Target, the tRNA threonylcarbamoyladenosine biosynthesis protein TsaE from Alphaproteobacteria: MDLKKNFQSKSAVNLFLKDFVNYIKAGHCIFLFGDLGVGKTYFSQQIIKSFTSEEFVSSPTYNIVNTYKYNDDVDILHCDLYRLNSYDEVLELGILDNLNKKILLVEWPNFLEKIIKDPIIFKINFGKTNYERDVIINLPKNFTMIEK

Starting antibody Fv: VH: EVQLQESGPSLVKPSQTLSLTCSVTGDSVTDEVWSWIRKFPGNKLEYMGYIDEDGRTGYHPSLKSRISITRDTSKNQYYLQLNSVTTEDTATYYCARQPLQYWGQGTSVTVSS VL: DIVLTQSPATLSVTPGDSVSLSCRASQSVYNQFHWYQQKSHESPRLLIKYVTDLMSGIPSRFSGSGSGTDFTLSINSVETEDFGMYFCQQVMTRISTFGGGTKLEIK

In silico complex, binder last:
């Protein structure tokens, strides 16, 4: 099932993501695709802020993985896999351990596409204007959204 | 309206450093992602690298040891520096803004002794 | 690296013909894929973003299709202004890649 969204502003993105995270649970993996400069990190940061109430969420570009506590049982891992060259390097990060206790947010998910079955996929595209974004969200087959 | 213009030498000797400037009007070099692309003889395009809003850079793996992209926010310019050039670096060089809808006119650079 | 292979390398046509240009990716790029035109002595011009989205000012005789690994640029009734180079680009990676190009030339 695909959701298609057109966002005219960052505020519209924030409002949507604030609601959307209510349907995300431990074991979910979110892949973010989009051109350089489209806003993948902004979307990831807003998702993390919606879960954790963190005011500041740093980019994982240099650390490769940033970890946030959602609750006592669940961690949120924000990953940027762009610089990795092999599946073995992904294994060395430990991000695949105990997936049932994690929510993964992955920018540049090159090696995980073959491993993670049925991820949530954000395809973030530039729209007609400089601030406009056209977003396609591919949902897992058993993903349940409550009417709102 | 965003406009980009390349400037720099048209001839560079082998082993020297190629330095190019992109002058930007209608936008700020701190607000978007800015790229360098080149076209070789034979019509091959290569994405060389970028500098993003935060001043972070990324480079083509084959160029990583000798490329540098920087900017000067006070002049609203960004720069390409390519060290140790060879005749294989002969190309037309373009600056461009992401998405690659906005391109400069290109500057032809020949590397020869 | 993701390799884009364009075919044919050269396509010779008479104005009025309809043509299709092919670009194949070495792995899936989903819809993260663009088409460019470059005429002699000009900078590349973005024609179609995200496989199918025609840029403003581009004639409706241009269209794009495909997904994943196989992409097609179609030109219905080629006009003399359409001759030149056509490049595909993938944007799945920070350092994107371009195809080798197809030269569209007059027969």
């Amino acid at each position: 099932m695909d959701l298609k969204k057109n966002f005219q502003s960052k505020s519209a993105v924030n409002l949507f993501l604030k609601d959307f995270v209510n349907y995300i649970k431990a074991g979910h993996c979110i892949f973010l695709f989009g051109d350089l400069g489209v806003g993948k990190t902004y979307f990831s940061q807003q998702i993390i802020k919606s879960f954790t109430s963190e005011e500041f969420v740093s980019s994982p570009t240099y650390n490769i993985v940033n970890t946030y506590k959602y609750n006592d049982d669940v961690d949120i891992l924000h990953c940027d896999l762009y610089r990795l060259n092999s599946y073995d390097e992904v294994l060395e990060l430990g991000i695949l351990d105990n997936l049932n206790k994690k929510i993964l947010l992955v920018e540049w998910p090159n090696f995980l596409e073959k491993i993670i079955k049925d991820p949530i996929i954000f395809k973030i595209n530039f729209g007609k204007t400089n601030y406009e974004r056209d977003v396609i969200i591919n949902l897992p087959k058993n993903f349940t959204m409550i009417e709102k | 309206e965003v406009q980009l213009q390349e400037s720099g030498p048209s001839l560079v000797k082998p082993s020297q450093t190629l330095s190019l400037t992109c002058s930007v009007t209608g936008d700020s070099v701190t607000d978007e992602v800015w790229s360098w692309i080149r076209k070789f003889p034979g019509n091959k395009l290569e994405y060389m690298g970028y500098i993003d809003e935060d001043g972070r850079t990324g480079y083509h793996p084959s160029l990583k040891s000798r490329i540098s992209i920087t900017r000067d926010t006070s002049k609203n310019q960004y720069y390409l520096q390519l060290n140790s050039v060879t005749t294989e670096d002969t190309a037309t060089y373009y600056c461009a803004r992401q998405p690659l809808q906005y391109w400069g006119q290109g500057t032809s650079v020949t590397v020869s002794s | 690296d993701i390799v884009l292979t364009q075919s044919p390398a050269t396509l010779s046509v008479t104005p009025g013909d309809s043509v299709s240009l092919s670009c194949r990716a070495s792995q899936s790029v989903y819809n993260q894929f663009h088409w460019y035109q470059q005429k002699s002595h000009e900078s590349p011009r973005l024609l179609i973003k995200y496989v199918t989205d025609l840029m403003s000012g581009i004639p409706s005789r241009f269209s794009g299709s495909g997904s994943g690994t196989d992409f097609t640029l179609s030109i219905n009734s080629v006009e003399t202004e359409d001759f030149g180079m056509y490049f595909c680009q993938q944007v799945m990676t920070r350092i994107s890649t371009f195809g080798g190009g197809t030269k569209l030339e007059i027969k």

The site consisted mainly of target loops and nearby strands. Antibody residues are prefixed H: (heavy) or L: (light), target residues have no prefix, and numbering is sequential along each chain. Initially, L:Gln32, L:His34, L:Tyr50 and L:Val91 surrounded Asp35, while H:Val33 and H:Tyr50 lay against Leu36. CDR-L3 reached Asp80, Tyr82 and Trp108, CDR-H2 met Ser59 and Tyr62, and CDR-H3 touched Phe126 and Asn130. All structures and binding outcomes were predicted, not measured.

## Design 1

The short version for H:Tyr50 to Val with H:Arg56 to Val: much worse predicted binding than the starting design. In CDR-H2, the tyrosine had rested against Leu36, while the arginine had hydrogen-bonded to Ser59 and touched Tyr62. Valines may have been too short to replace them, but the variant could not be placed reliably.

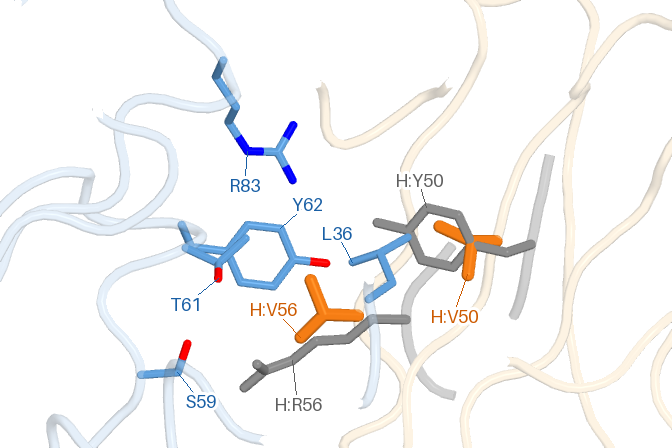
H:Tyr50 to Val and H:Arg56 to Val near Leu36, Ser59 and Tyr62, with old side chains gray, new ones orange and target residues blue. Here and below, any dashes link polar atoms that lie close in one sampled model; the description keeps to bonds found in a majority of the models.

## Design 2

The predicted affinity of the L:Arg94 to Tyr variant came out behind the running best, still the starting design. This CDR-L3 arginine had formed a salt bridge with Asp80 while lying against Leu36, Tyr82 and Trp108. No dependable pose emerged, although losing the positive charge beside Asp80 was a plausible cost.

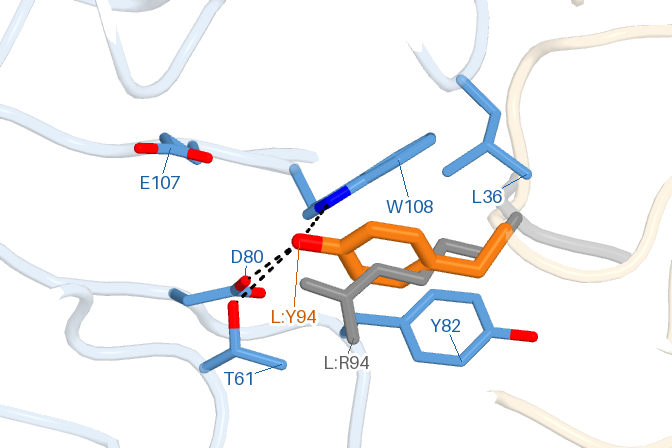
L:Arg94 to Tyr near Leu36, Asp80, Tyr82 and Trp108.

## Design 3

In the modelled complex, the H:Arg56 to Lys variant bound more favorably than the running best. Lysine kept the charge and the Tyr62 contact but lost the Ser59 hydrogen bond, while L:Gln32 gained one to the Gly34 backbone. The local contacts did not explain the improvement. The mutation was carried forward.

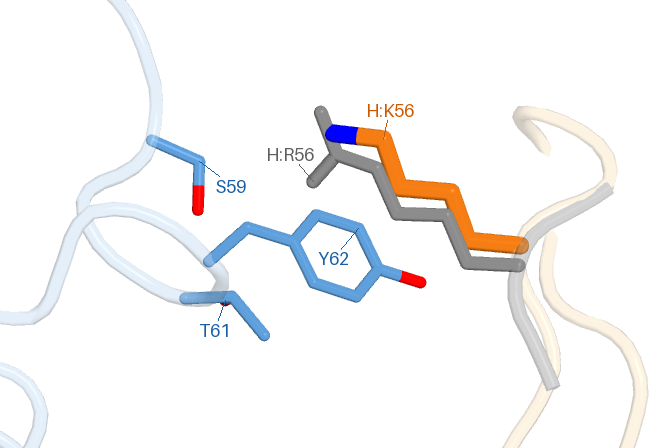
H:Arg56 to Lys beside Ser59, Thr61 and Tyr62.

## Design 4

Introducing L:Tyr50 to Arg and L:Arg94 to Leu was predicted to weaken binding greatly. The CDR-L2 tyrosine had hydrogen-bonded to Asp35 and the Phe126 backbone, and packed against both residues and Asn125. Arginine lacks that ring, and leucine cannot pair with Asp80. Either loss could have mattered, and the variant's placement was uncertain.

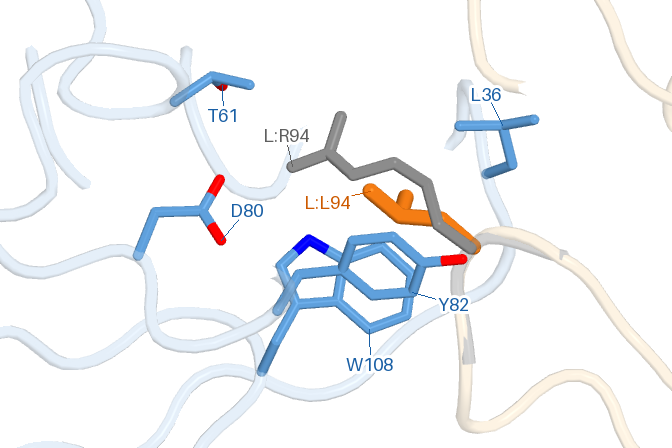
L:Arg94 to Leu, superimposed on the earlier design's pose, near Asp80, Tyr82 and Trp108.

## Design 5

Together, H:Gly58 to Asp, L:Asn31 to Asp and L:Val91 to Thr rendered the binder more potent in the prediction. The aspartates formed salt bridges from previously little-used positions, H:Asp58 with Arg83 and L:Asp31 with Lys123. Threonine, similar to valine in shape, stayed against Asp35 and added a hydrogen bond to it. L:Gln32 also gained a bond to Asp35, while packing on Phe33 was lost. All three mutations were kept, with their individual contributions unresolved.

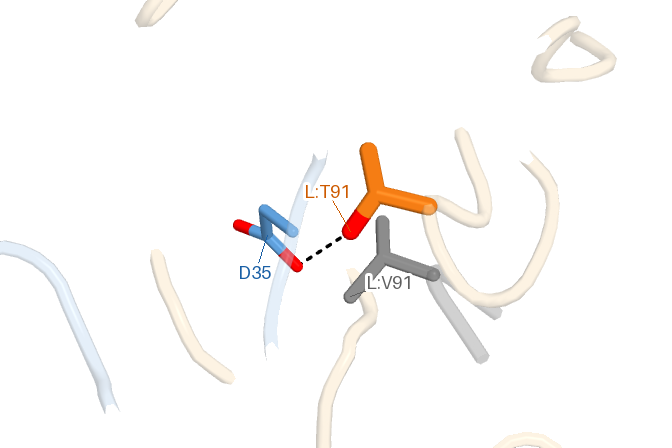
L:Val91 to Thr beside Asp35.

## Design 6

In silico, H:Asp58 to Leu, L:Tyr50 to Lys and L:Ile95 to Leu lowered the expected affinity sharply. They removed the charge facing Arg83 and the aromatic ring beside Asp35. L:Ile95 had bonded to Tyr82 through its backbone, which leucine could in principle also do. Without a trustworthy pose, the cause remained open.

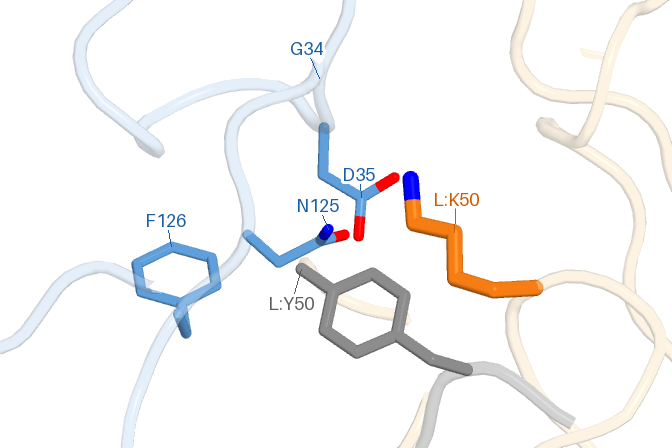
L:Tyr50 to Lys near Asp35, Asn125 and Phe126.

## Design 7

For H:Asp58 to Gly, L:Thr91 to Val and L:Thr93 to Ser, the prediction in short was worse binding. The two reversions removed the Arg83 salt bridge and the threonine's hydrogen bond to Asp35. Serine, lacking a methyl group, gave up the packing against Tyr82 and only grazed Trp108. The result was consistent with Design 5 but isolated no single mutation.

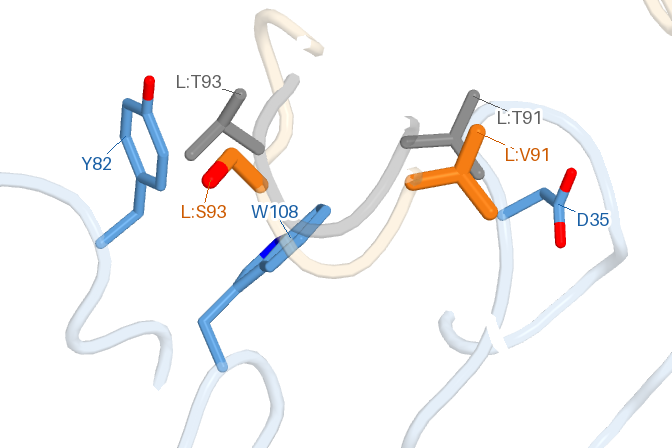
L:Thr91 to Val and L:Thr93 to Ser with Asp35, Tyr82 and Trp108.

## Design 8

With H:Asp54 to Glu and L:Gln32 to Asn, computed affinity came out ahead of the running best. H:Asp54 had made no stable contact, whereas glutamate hydrogen-bonded to Gln45 and to the side chain and backbone of Ser59, presumably through its longer reach. In CDR-L1, the shorter asparagine left Gly34 but still bonded to Asp35. The H:Thr57 backbone also gained a bond to Tyr62. Both mutations entered the running best.

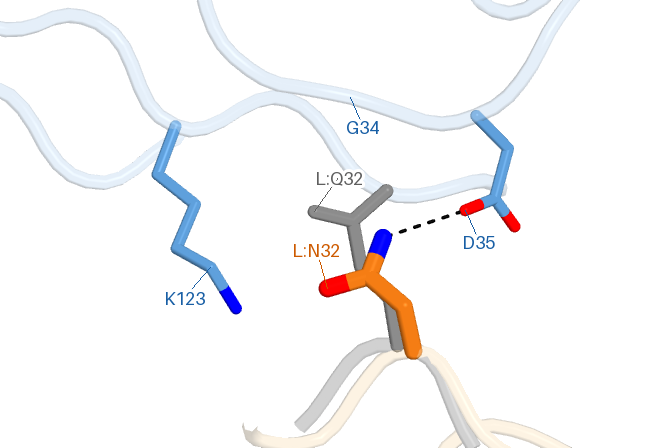
L:Gln32 to Asn near Gly34, Asp35 and Lys123.

## Design 9

The variant carrying H:Val33 to Ile, H:Glu54 to Gln and H:Asp58 to Gln was computed to bind less favorably than the running best. Isoleucine in CDR-H1 still touched Leu36. However, H:Gln54 lost the bonds to Gln45 and Ser59, and H:Gln58 only brushed Arg83. This suggested that neutral amides were poor substitutes for the CDR-H2 carboxylates.

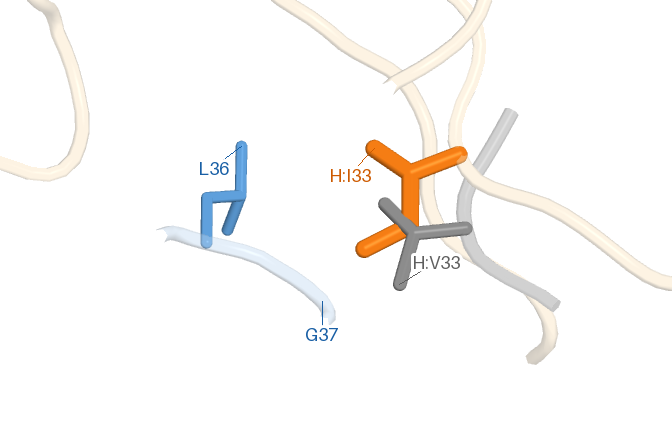
H:Val33 to Ile beside Leu36 and Gly37.

## Design 10

When H:Pro99 to Tyr, L:Asn32 to Tyr and L:Thr91 to Ser were introduced, predicted binding weakened. H:Tyr99 retained the Phe126 contact, and L:Ser91 bonded to Asp35 without packing against it. L:Tyr32 exchanged the Asp35 hydrogen bond for broader packing and bonds to Asn125 and the Phe33 and Ile124 backbones. Meanwhile, CDR-H2 lost interactions with Ser59, Tyr62 and Arg83, perhaps because the added bulk shifted the antibody.

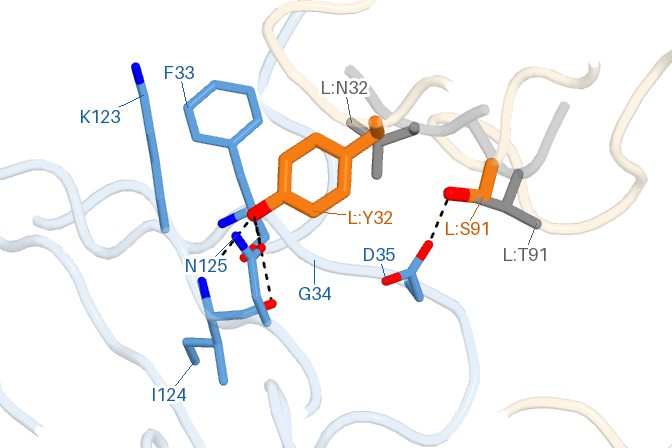
L:Asn32 to Tyr and L:Thr91 to Ser near Phe33, Asp35, Ile124 and Asn125.

## Design 11

H:Tyr50 to His with H:Arg97 to Tyr was expected to render the binder less potent. Histidine still lay against Leu36, but the new CDR-H3 tyrosine found no lasting partner where arginine had hydrogen-bonded to Asn130. Bonds from L:His34 to Asp35 and from H:Lys56 to the Ser59 backbone also disappeared, so the cost may have been spread across the interface.

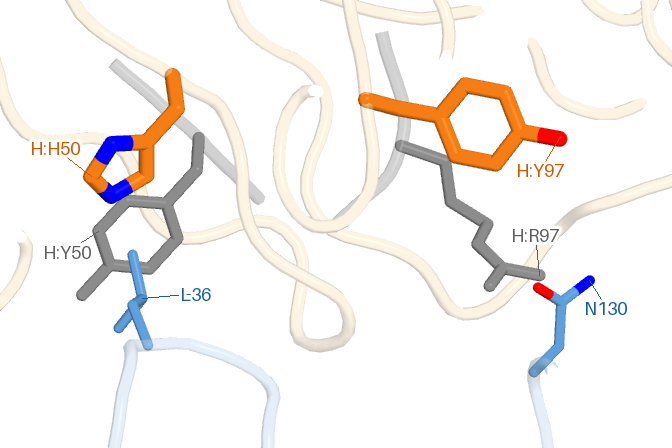
H:Tyr50 to His and H:Arg97 to Tyr with Leu36 and Asn130.

## Design 12

In silico, L:Asn32 to Phe with L:Tyr50 to Phe greatly lowered predicted affinity. Both rings found surfaces, L:Phe32 on Phe33 and Gly34, and L:Phe50 on Asp35 and Asn125. Neither could hydrogen-bond to Asp35, and the bond to the Phe126 backbone was also lost. Enclosing a carboxylate while removing its donors was probably unfavorable.

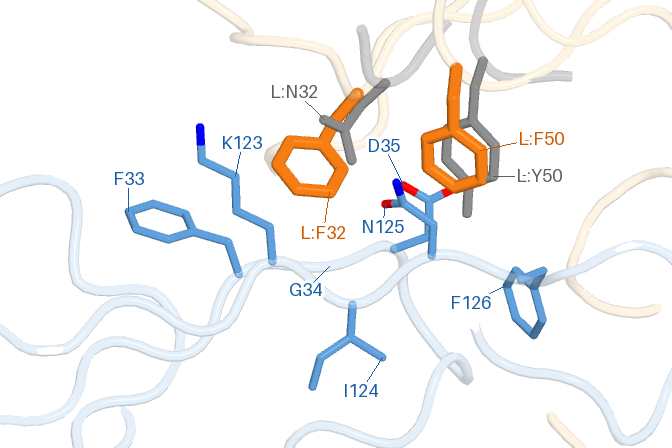
L:Asn32 to Phe and L:Tyr50 to Phe near Phe33, Asp35, Asn125 and Phe126.

## Design 13

In brief, the prediction for H:Glu32 to Asp with H:Tyr50 to Arg was far worse binding. The CDR-H1 glutamate had only skimmed Asn130, whereas the tyrosine had covered Leu36. A charge beside that nonpolar side chain seemed the likelier problem, but no convincing pose was available to support this.

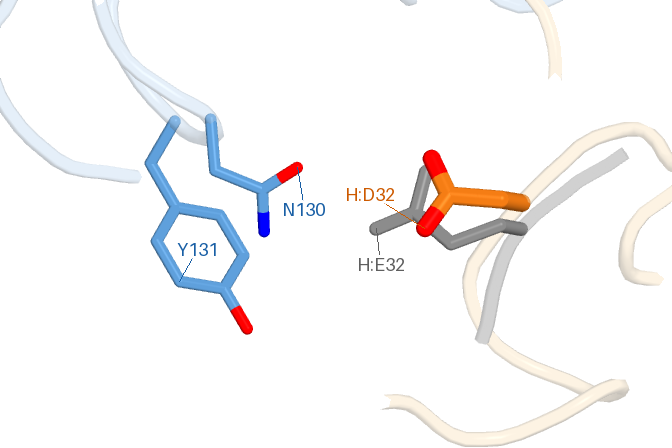
H:Glu32 to Asp, overlaid on the earlier design's pose, near Asn130 and Tyr131.

## Design 14

Set against the running best, the variant with L:Asp31 to Thr and L:Tyr50 to Phe came out far behind in computed affinity. The mutations removed the charge paired with Lys123 and the hydroxyl of the residue that had bonded to Asp35 and the Phe126 backbone. Both losses may have contributed, though the binding geometry was unresolved.

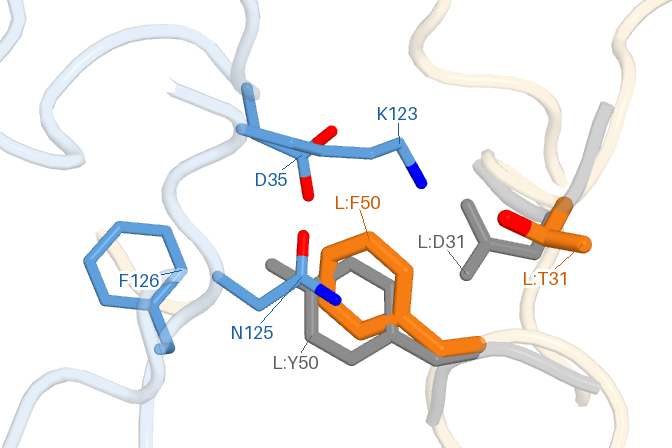
L:Asp31 to Thr and L:Tyr50 to Phe, placed on the earlier design's pose, near Asp35, Lys123 and Phe126.

## Design 15

In simulations of the complex, the variant with L:Lys49 to Arg and L:Thr93 to Pro was predicted to bind less favorably than the running best. The framework arginine improved on a marginal contact, bonding to the Gly127 backbone and touching Lys128. Proline, however, scarcely met Tyr82, and hydrogen bonds were lost elsewhere, including L:Ile95 to Tyr82 and L:His34 to Asp35. Its constrained backbone may have distorted CDR-L3.

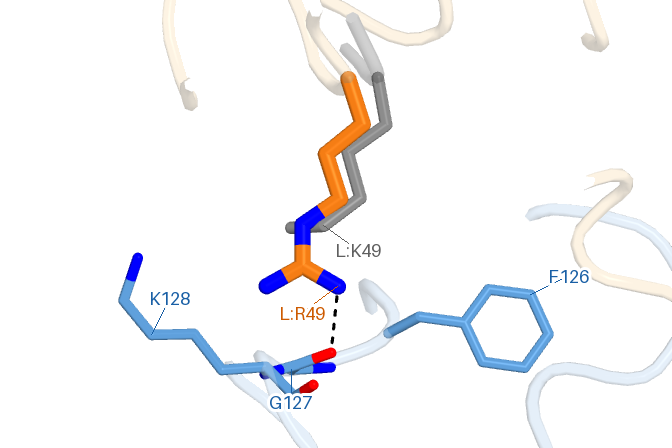
L:Lys49 to Arg beside Phe126, Gly127 and Lys128.

## Design 16

Introducing H:Lys56 to Ile, H:Gln98 to Glu and L:Tyr50 to Phe was expected to weaken binding. In the running best, H:Lys56 hydrogen-bonded to Ser58 and Ser59, whereas isoleucine only lay against Thr61 and Tyr62. H:Glu98 preserved the Leu36 contact. L:Phe50 kept the tyrosine's packing without its hydrogen bonds. New contacts elsewhere with Phe126 and Tyr131 apparently did not compensate.

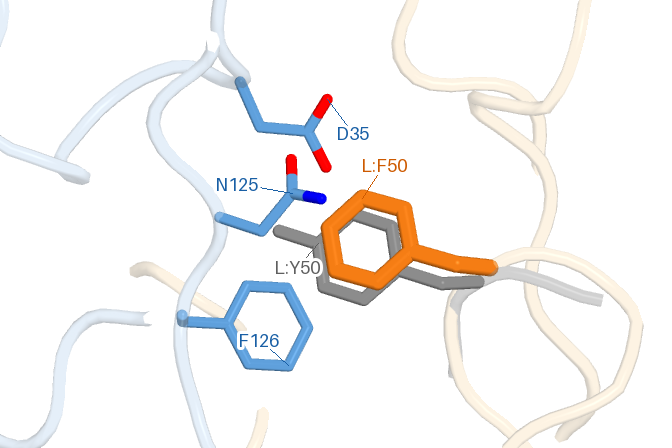
L:Tyr50 to Phe with Asp35, Asn125 and Phe126.

## Design 17

H:Thr57 to Phe was predicted to leave the binder about as potent as the running best. This CDR-H2 position bonded to Tyr62 through its backbone both before and after, which probably explained the tolerance. The salt bridge between H:Asp58 and Arg83 was lost, but so was a potentially repulsive approach of H:Lys64 to Arg83. The mutation was not kept.

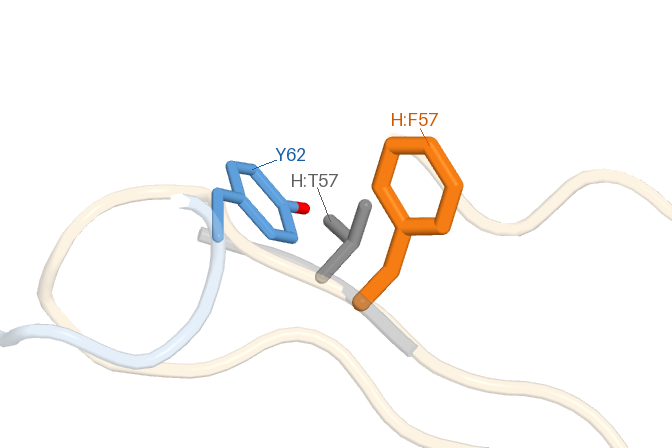
H:Thr57 to Phe beside Tyr62.

## Resulting design and target preferences

Design 8 was the best overall: VH: EVQLQESGPSLVKPSQTLSLTCSVTGDSVTDEVWSWIRKFPGNKLEYMGYIDEEGKTDYHPSLKSRISITRDTSKNQYYLQLNSVTTEDTATYYCARQPLQYWGQGTSVTVSS VL: DIVLTQSPATLSVTPGDSVSLSCRASQSVYDNFHWYQQKSHESPRLLIKYVTDLMSGIPSRFSGSGSGTDFTLSINSVETEDFGMYFCQQTMTRISTFGGGTKLEIK

It differed from the start by H:Glu54, H:Lys56, H:Asp58, L:Asp31, L:Asn32 and L:Thr91. Its predicted binding was far better, and its interface was modelled with moderate confidence.

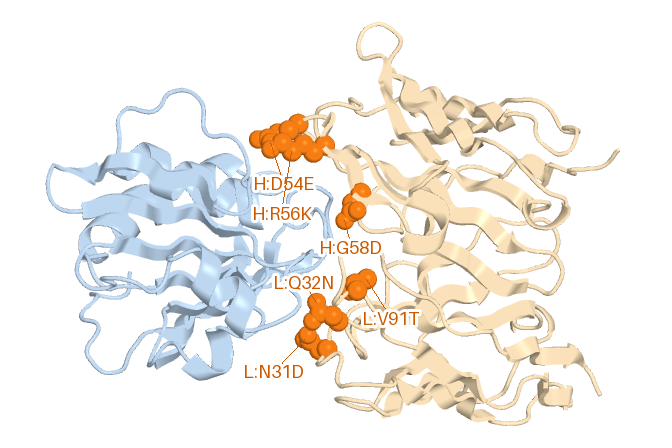
The final complex, with the target pale blue, the binder pale orange and side chains that differ from the start as orange spheres.

The predictions favored hydrogen-bond donors around Asp35, supplied by L:Asn32, L:His34, L:Tyr50 and L:Thr91. They also favored complementary charges: L:Arg94 at Asp80, L:Asp31 at Lys123 and H:Asp58 at Arg83, although that last bridge was once lost without evident cost. Long polar side chains suited the remaining polar surface, with H:Glu54 reaching Gln45 and Ser59, H:Lys56 reaching Ser58 and Ser59, and H:Arg97 reaching Asn130. Uncharged packing came from H:Val33, H:Tyr50 and H:Gln98 on Leu36, H:Pro99 on Phe126, and L:Thr93 on Tyr82.

The predictions argued against replacing L:Arg94, a change that was unfavorable even alone. Every design replacing L:Tyr50 or H:Tyr50 also fell behind, though always alongside other mutations. More generally, the predictions disfavored neutralizing the CDR-H2 carboxylates or trading hydrogen bonds to Asp35 for aromatic bulk, even when that bulk added contacts.